Mutating a minibinder against a SnoaL-like domain

The binder covered a patch of helices and adjoining loops on a SnoaL-like domain-containing protein from Alphaproteobacteria, where hydrophobic side chains lay between charged ones. All structures and binding effects described here were computed, and none was measured.

Target sequence: MTVKLPQPLVDYFAAKNRHDIDGMLIPFSPHATVRDEGKTHQGAVAIRDWMEATTRKYRVTVEVADATADGNAWRVAGIVSGNFPGSPATLHYNFTLADEGITRLDIGA

Starting binder, 67 residues: SSSMSSEEKAEEIARTLRLMRRRSREIVRVVERMRAGGDIDEDLDALEFVLIVFGALRRRLYAILND

Computed backbone of the complex, before any changes:
Amino acid sequence: MTVKLPQPLVDYFAAKNRHDIDGMLIPFSPHATVRDEGKTHQGAVAIRDWMEATTRKYRVTVEVADATADGNAWRVAGIVSGNFPGSPATLHYNFTLADEGITRLDIGA
Amino acid sequence: SSSMSSEEKAEEIARTLRLMRRRSREIVRVVERMRAGGDIDEDLDALEFVLIVFGALRRRLYAILND
């Protein structure tokens, strides 16, 4: 059963679909970590740089296809369209949430 | 995009201010940790993050008010 996404995730994907870097960053916690394409980005500067670079390079949009929750962990399957070979592709966004926002995001195929 | 109704503006302003208030409390917490002799490098990194997000919220608020 598809469950409704927590507001921080709703905000993240909405901002991502607007290519709004500020909006994508707002839902994150101060000590968050992002893992994408085998690289780890930790802290505000690294995460913001990652958001800017990937948005500039790929101009992606994401249609959420499925979401499941396990405690504070959320697995979101997204159909991702953008400027990359093989678009569209399904990617999996694995979030960890806490009271202060997104503490971890791991993106994979 | 089309402009928001007065009611939509009021809702988005309230939501943005609630988020700004939450981030303000985080700023205070980080500063208090630094005053108490916390890990200065880690606390400065956390402070930088919260200030960047606070700035983003300020820009959002400004945009709504000038819509």

At the start, the binder's second helix laid F49, V50, V53, A56 and L57 across the surface around target I26, P30 and A44. Binder R59 formed a salt bridge with target D22, while binder R60 sat near the like charge of target R18. From the first helix, R23 hydrogen-bonded to the backbone of target I26 and F28, and R15 paired with target D11. Each variant was made from the current lead, initially this design, and compared with it. All mutations were in the binder.

1. R23L, A46H, F49L and R59H came together. R23 and R59 had made the polar links just described, A46 had grazed target P30 and H31, and F49 had covered target F28, S29, P30, G43 and A44. Predicted binding was reduced, and the variant could not be placed reliably. Losing hydrogen bonds, a salt bridge and an aromatic ring could all have contributed.

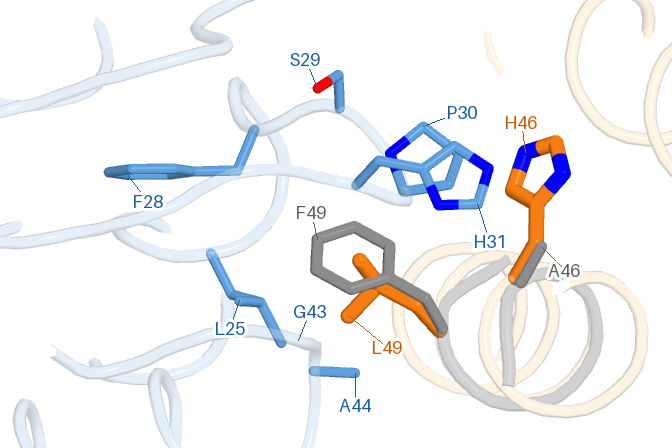
F49L and A46H overlaid on the earlier pose near target F28, P30, H31 and A44, with old side chains gray, new ones orange and target residues blue. The close-ups each come from a single predicted structure, whose polar contacts are dashed; the description keeps to bonds found in a majority of the models.

2. F54Y added a hydroxyl to a second-helix ring that had no lasting contact with the target. Predicted binding was essentially unchanged. The tyrosine made no steady contact either, which probably explained the indifference, and it was not kept.

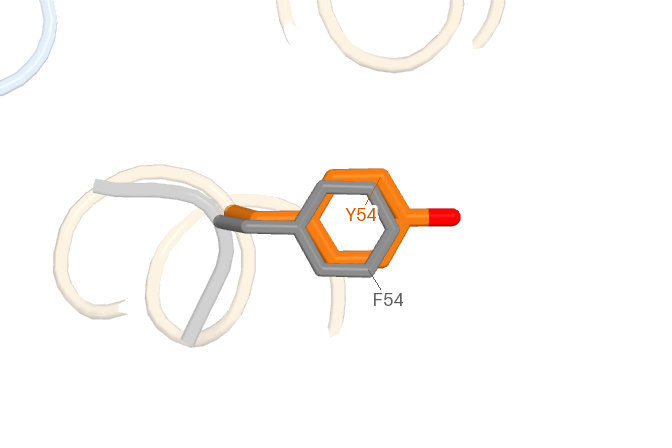
F54Y, with no target residue close enough to draw.

3. E42Y replaced a second-helix glutamate that had no stable partner on the target. Predicted binding improved greatly, and this variant became the current lead. Y42 lay against target H31 and made a backbone hydrogen bond with it, while binder A46 also settled against H31. The aromatic ring probably extended the interface by giving the histidine a broad face to rest on.

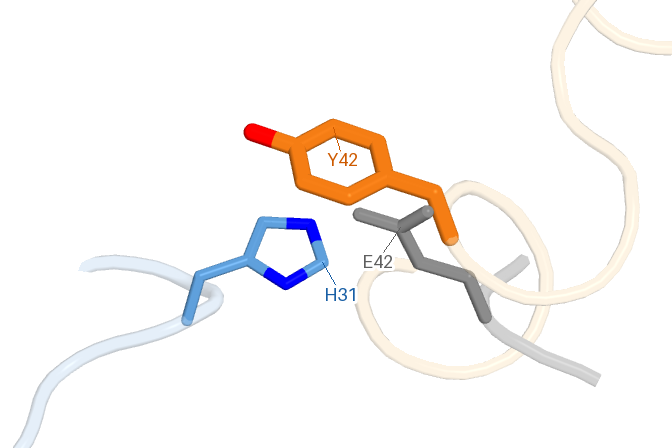
E42Y beside target H31.

4. E26I, Y42A, A46T and E48D were combined. E26 had rested on target P30, Y42 and A46 on target H31, and E48 had brushed target V45. The result was a large reduction in predicted binding. I26 and T46 met target P30, but A42 and D48 held nothing, and binder I52 left target A44 amid other shifts. Losing the tyrosine was a plausible cause, though it was not isolated.

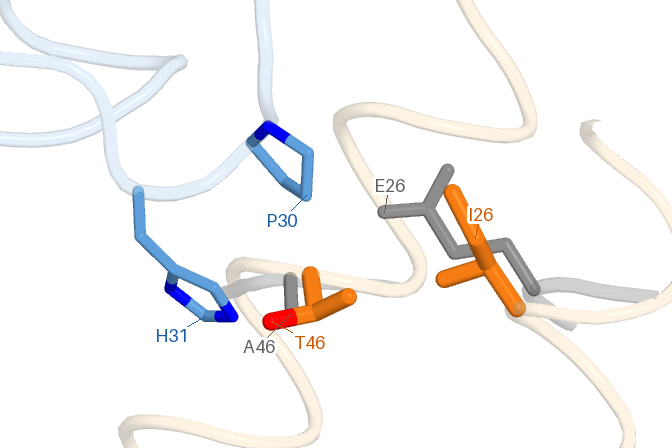
A46T and E26I near target P30 and H31, with the old binder overlaid on the new pose.

5. F49M exchanged the ring lying across target F28, S29, P30 and A44 for a flexible chain. Predicted binding was reduced. M49 retained only target P30 and A44, and although binder V50 gained contact with P30, the slimmer side chain apparently covered this loop less well.

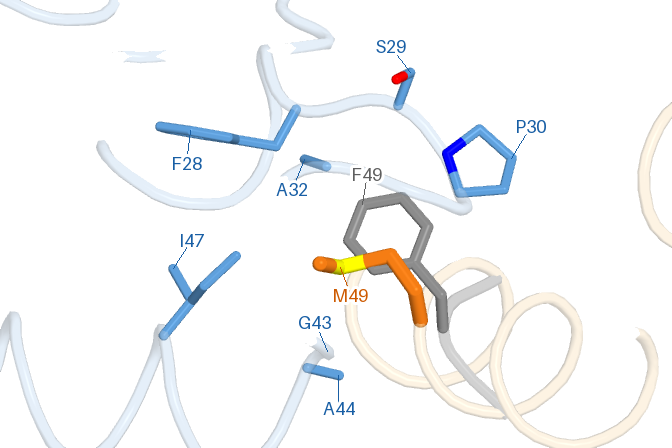
F49M among target F28, S29, P30 and A44.

6. V53I enlarged a side chain that had sat on target I26. This reduced predicted binding, even though I53 reached target L25 as well and binder F49 picked up target A32. The contacts alone did not explain the loss.

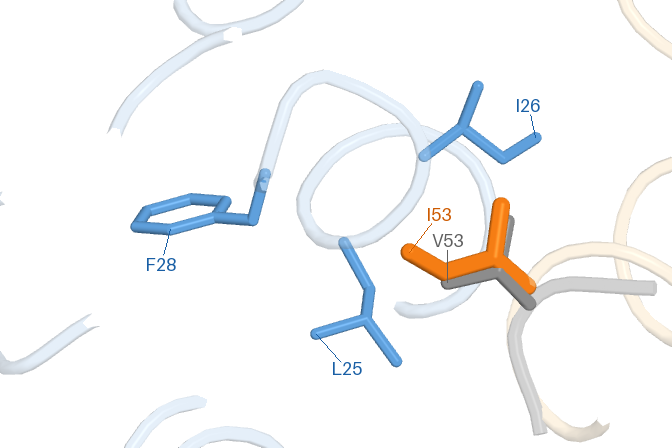
V53I with target L25, I26 and F28.

7. The next variant carried S5T, I40R, F49M and R60Q. S5 and I40 had made no steady contact, F49 had covered the loop around target P30, and R60 had been near target R18. Predicted binding was sharply reduced. M49 again held just target P30 and A44, Q60 skimmed target I26, and binder Y42 lost its hydrogen bond to target H31. The drop exceeded that from F49M alone, suggesting a further cost from the other mutations.

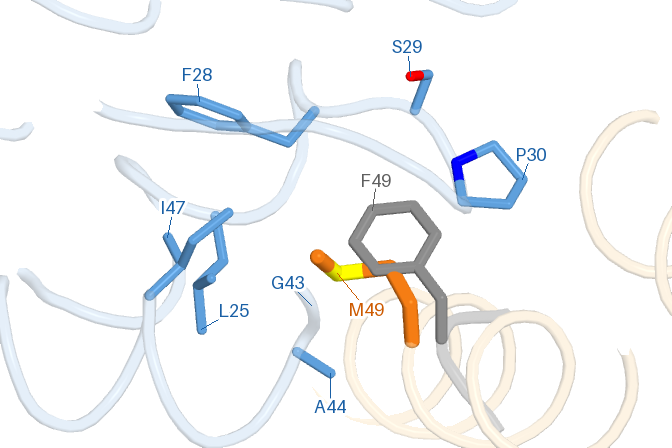
F49M with target L25, F28, P30 and A44.

8. E26Q, F49M, I52M and Y62S were introduced together. E26 had touched target P30, F49 the loop around it, and I52 target A44, while Y62 had no steady partner. Predicted binding improved, and all four passed into the current lead. M52 spanned target L25, A44, V45 and R48, and M49 met target L25, F28, P30 and A44. Binder Q26 and V50 lay on target P30, and S62 stayed free. The long reach of M52 may have offset the cost of F49M, but no single mutation could be credited.

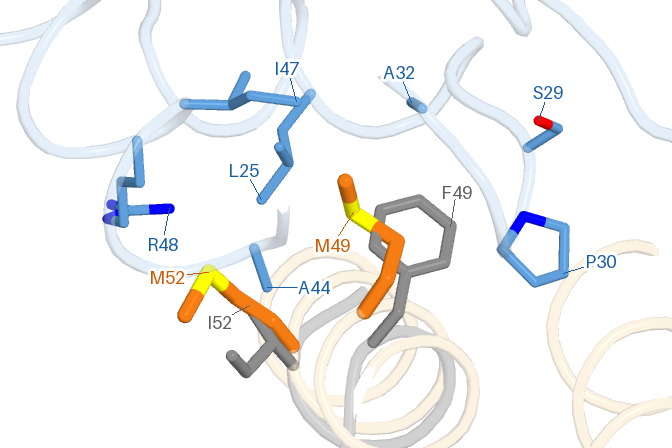
F49M and I52M near target L25, P30, A44 and R48.

9. A56R put a long, charged side chain where alanine had fitted against target D22 and I26. Predicted binding was greatly reduced, and no dependable pose emerged. Although the aspartate offered an opposite charge, the helix probably ran too close to the target to accommodate arginine.

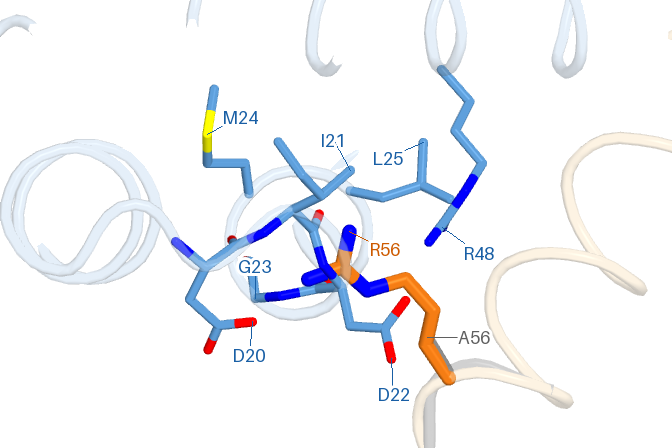
A56R overlaid on the earlier pose near target D22, G23, L25 and R48.

10. V53I was tried again, with the valine now touching target L25 and I26. Predicted binding improved, and I53 joined the current lead. It kept both contacts and added target F28. Since the same mutation had been unfavorable in variant 6, its value evidently depended on its surroundings. Perhaps the flexible M49 and M52 left room that F49 and I52 had not.

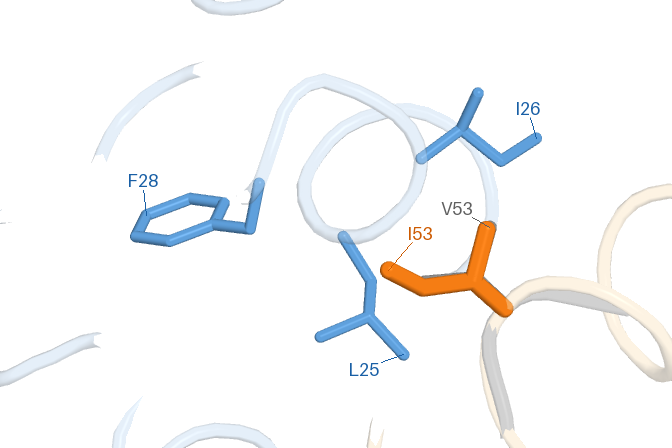
V53I beside target L25, I26 and F28.

11. V50N placed an amide where valine had leaned on target P30. Predicted binding was reduced. N50 still touched the proline, but that nonpolar ring offered no hydrogen bond and probably suited valine better. Asparagine's weaker preference for helices may also have mattered.

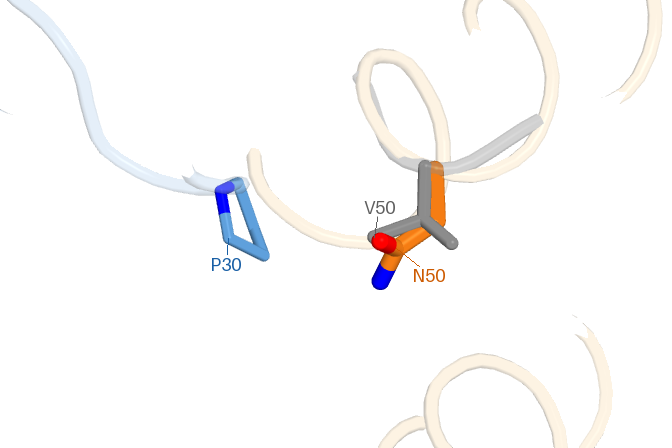
V50N next to target P30.

12. A10R added a charge at a first-helix position with no persistent target contact. It left predicted binding about the same and was not carried forward. R10 found no partner either, presumably because it lay outside the interface.

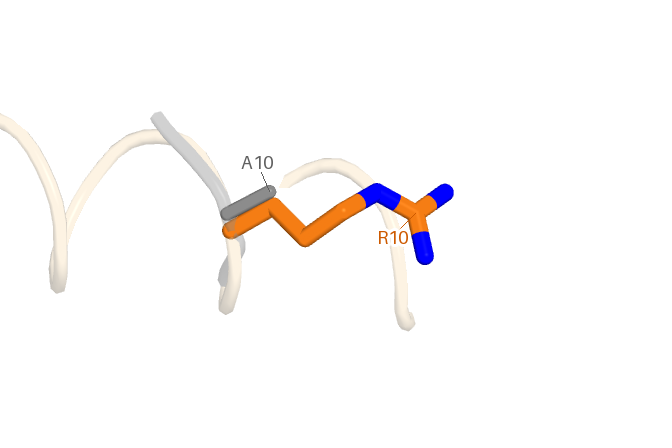
A10R, with no target residue near enough to show.

13. R60L removed the positive charge that had stood close to target R18. Predicted binding was reduced. L60 only grazed target I26, and binder I53 lost target L25, although Y42 gained a hydrogen bond to target H31 and M49 reached target F28. Relieving the apparent repulsion was not enough, possibly because leucine was poorly buried at this edge.

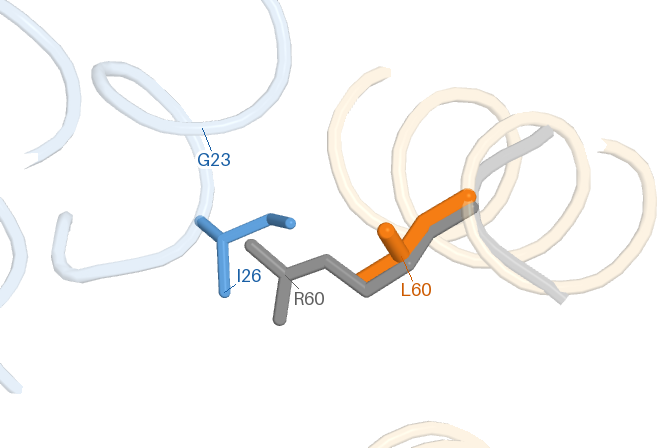
R60L near target G23 and I26.

14. L57I swapped the leucine resting on target I26 for its isomer. A large reduction in predicted binding followed. I57 still touched I26, while binder E48 lost target A44 and binder Q26 gained a hydrogen bond to the backbone of target E100. Branching nearer the backbone may have disturbed how the helix sat, but the contacts did not account for so large an effect.

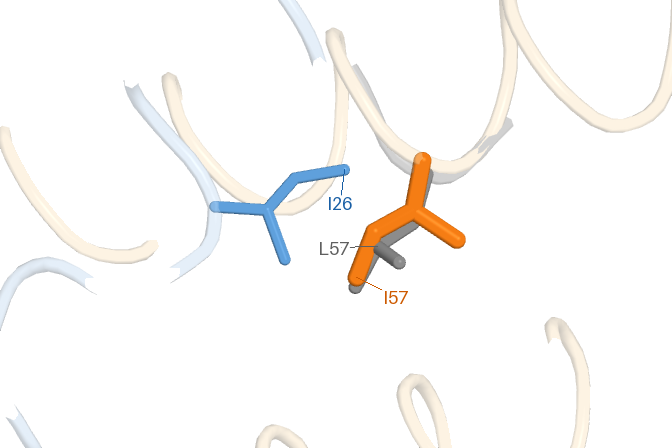
L57I against target I26.

15. S6P, R29E, M49Y and I53V were made at once. S6 had no steady contact, R29 had formed a salt bridge with target E100, M49 had touched target P30 and A44, and I53 target L25, I26 and F28. Predicted binding was strongly reduced, leaving the binder's placement uncertain. The reversed charge facing E100, a proline in a helix and altered central packing were all possible causes.

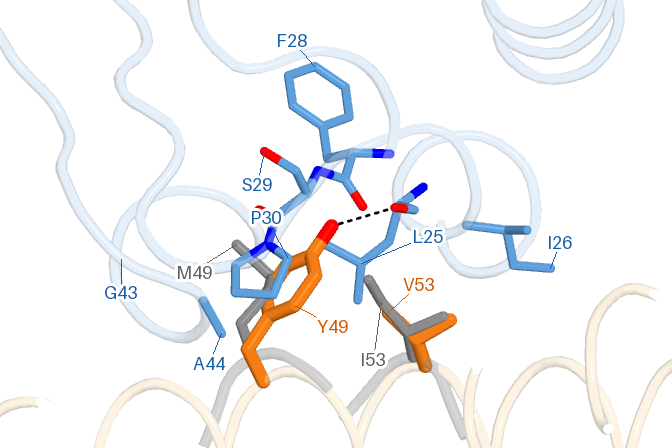
M49Y and I53V with target L25, I26, F28, P30 and A44.

16. Q26V, A46Y, M49F and V50L changed residues that had all touched target P30, with Q26 also meeting target E100, A46 target H31 and M49 target A44. Predicted binding was much reduced, and the complex could not be modelled with confidence. Enlarging several side chains around one proline may have overcrowded it.

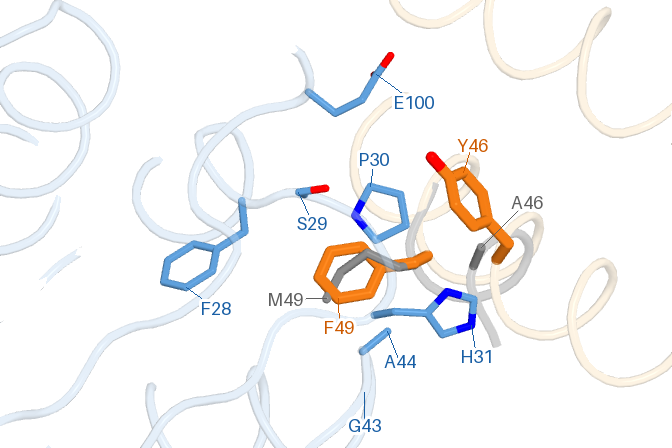
M49F and A46Y around target P30, H31 and A44.

17. R59N shortened and neutralized the residue that had paired with target D22 while lying near target R48. This reduced predicted binding. N59 hydrogen-bonded to D22, so the lost salt bridge seemed to be worth more than relief from the nearby like charge.

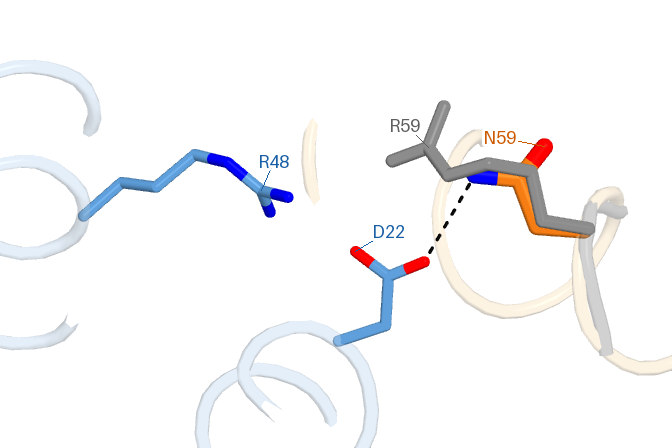
R59N with target D22 and R48.

18. Y42E, M52L, L57S and R59M were combined. Y42 had lain on target H31, M52 across target L25, A44, V45 and R48, and L57 on target I26, while R59 had paired with target D22. Predicted binding was heavily reduced, with no trustworthy pose. Contacts probably weakened all along the second helix, though the individual costs could not be separated.

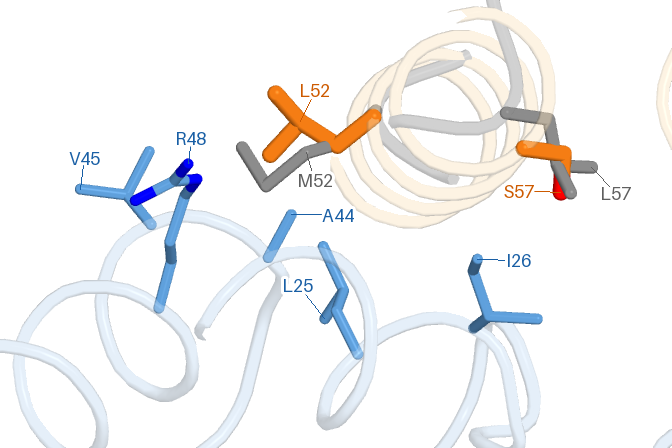
M52L and L57S near target L25, I26, A44, V45 and R48.

19. E48W put a bulky aromatic group where glutamate had touched target A44. Predicted binding was reduced. W48 lay against target V45 instead, and may have left much of its ring exposed at the rim.

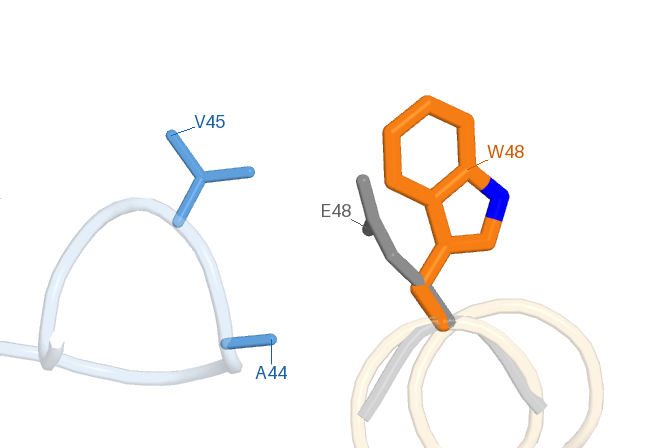
E48W beside target A44 and V45.

The best design overall was variant 10, which carried E26Q, E42Y, F49M, I52M, V53I and Y62S. Its predicted binding was greatly improved over the start, and its interface was modelled with confidence.

Final sequence: SSSMSSEEKAEEIARTLRLMRRRSRQIVRVVERMRAGGDIDYDLDALEMVLMIFGALRRRLSAILND

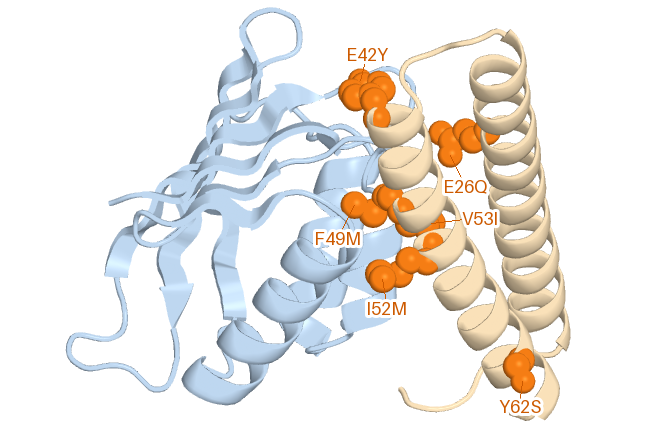
The whole final complex, with the target pale blue, the binder pale orange and side chains that differ from the start as orange spheres.

Against this target, the predictions favored a closely fitted hydrophobic stripe on the binder's second helix. M49 and V50 covered target P30, M52 reached between target L25 and the helix bearing A44, and I53, a small A56 and L57 surrounded target I26. Positions 49, 52 and 53 were best treated as a set, since methionine at 49 and isoleucine at 53 were each unfavorable alone in the earlier setting. Tyrosine at 42, against target H31, gave the clearest gain from a single mutation.

Around that stripe, the favored design kept polar side chains: R23 on the target backbone, R29 facing target E100, R59 facing target D22, and arginine rather than leucine at 60. The predictions argued against arginine at 56, tryptophan at 48, asparagine at 50 or 59, isoleucine at 57 and, less certainly, added bulk around target P30. The mutations at binder positions 10 and 54, which lacked steady target contacts, offered no predicted benefit.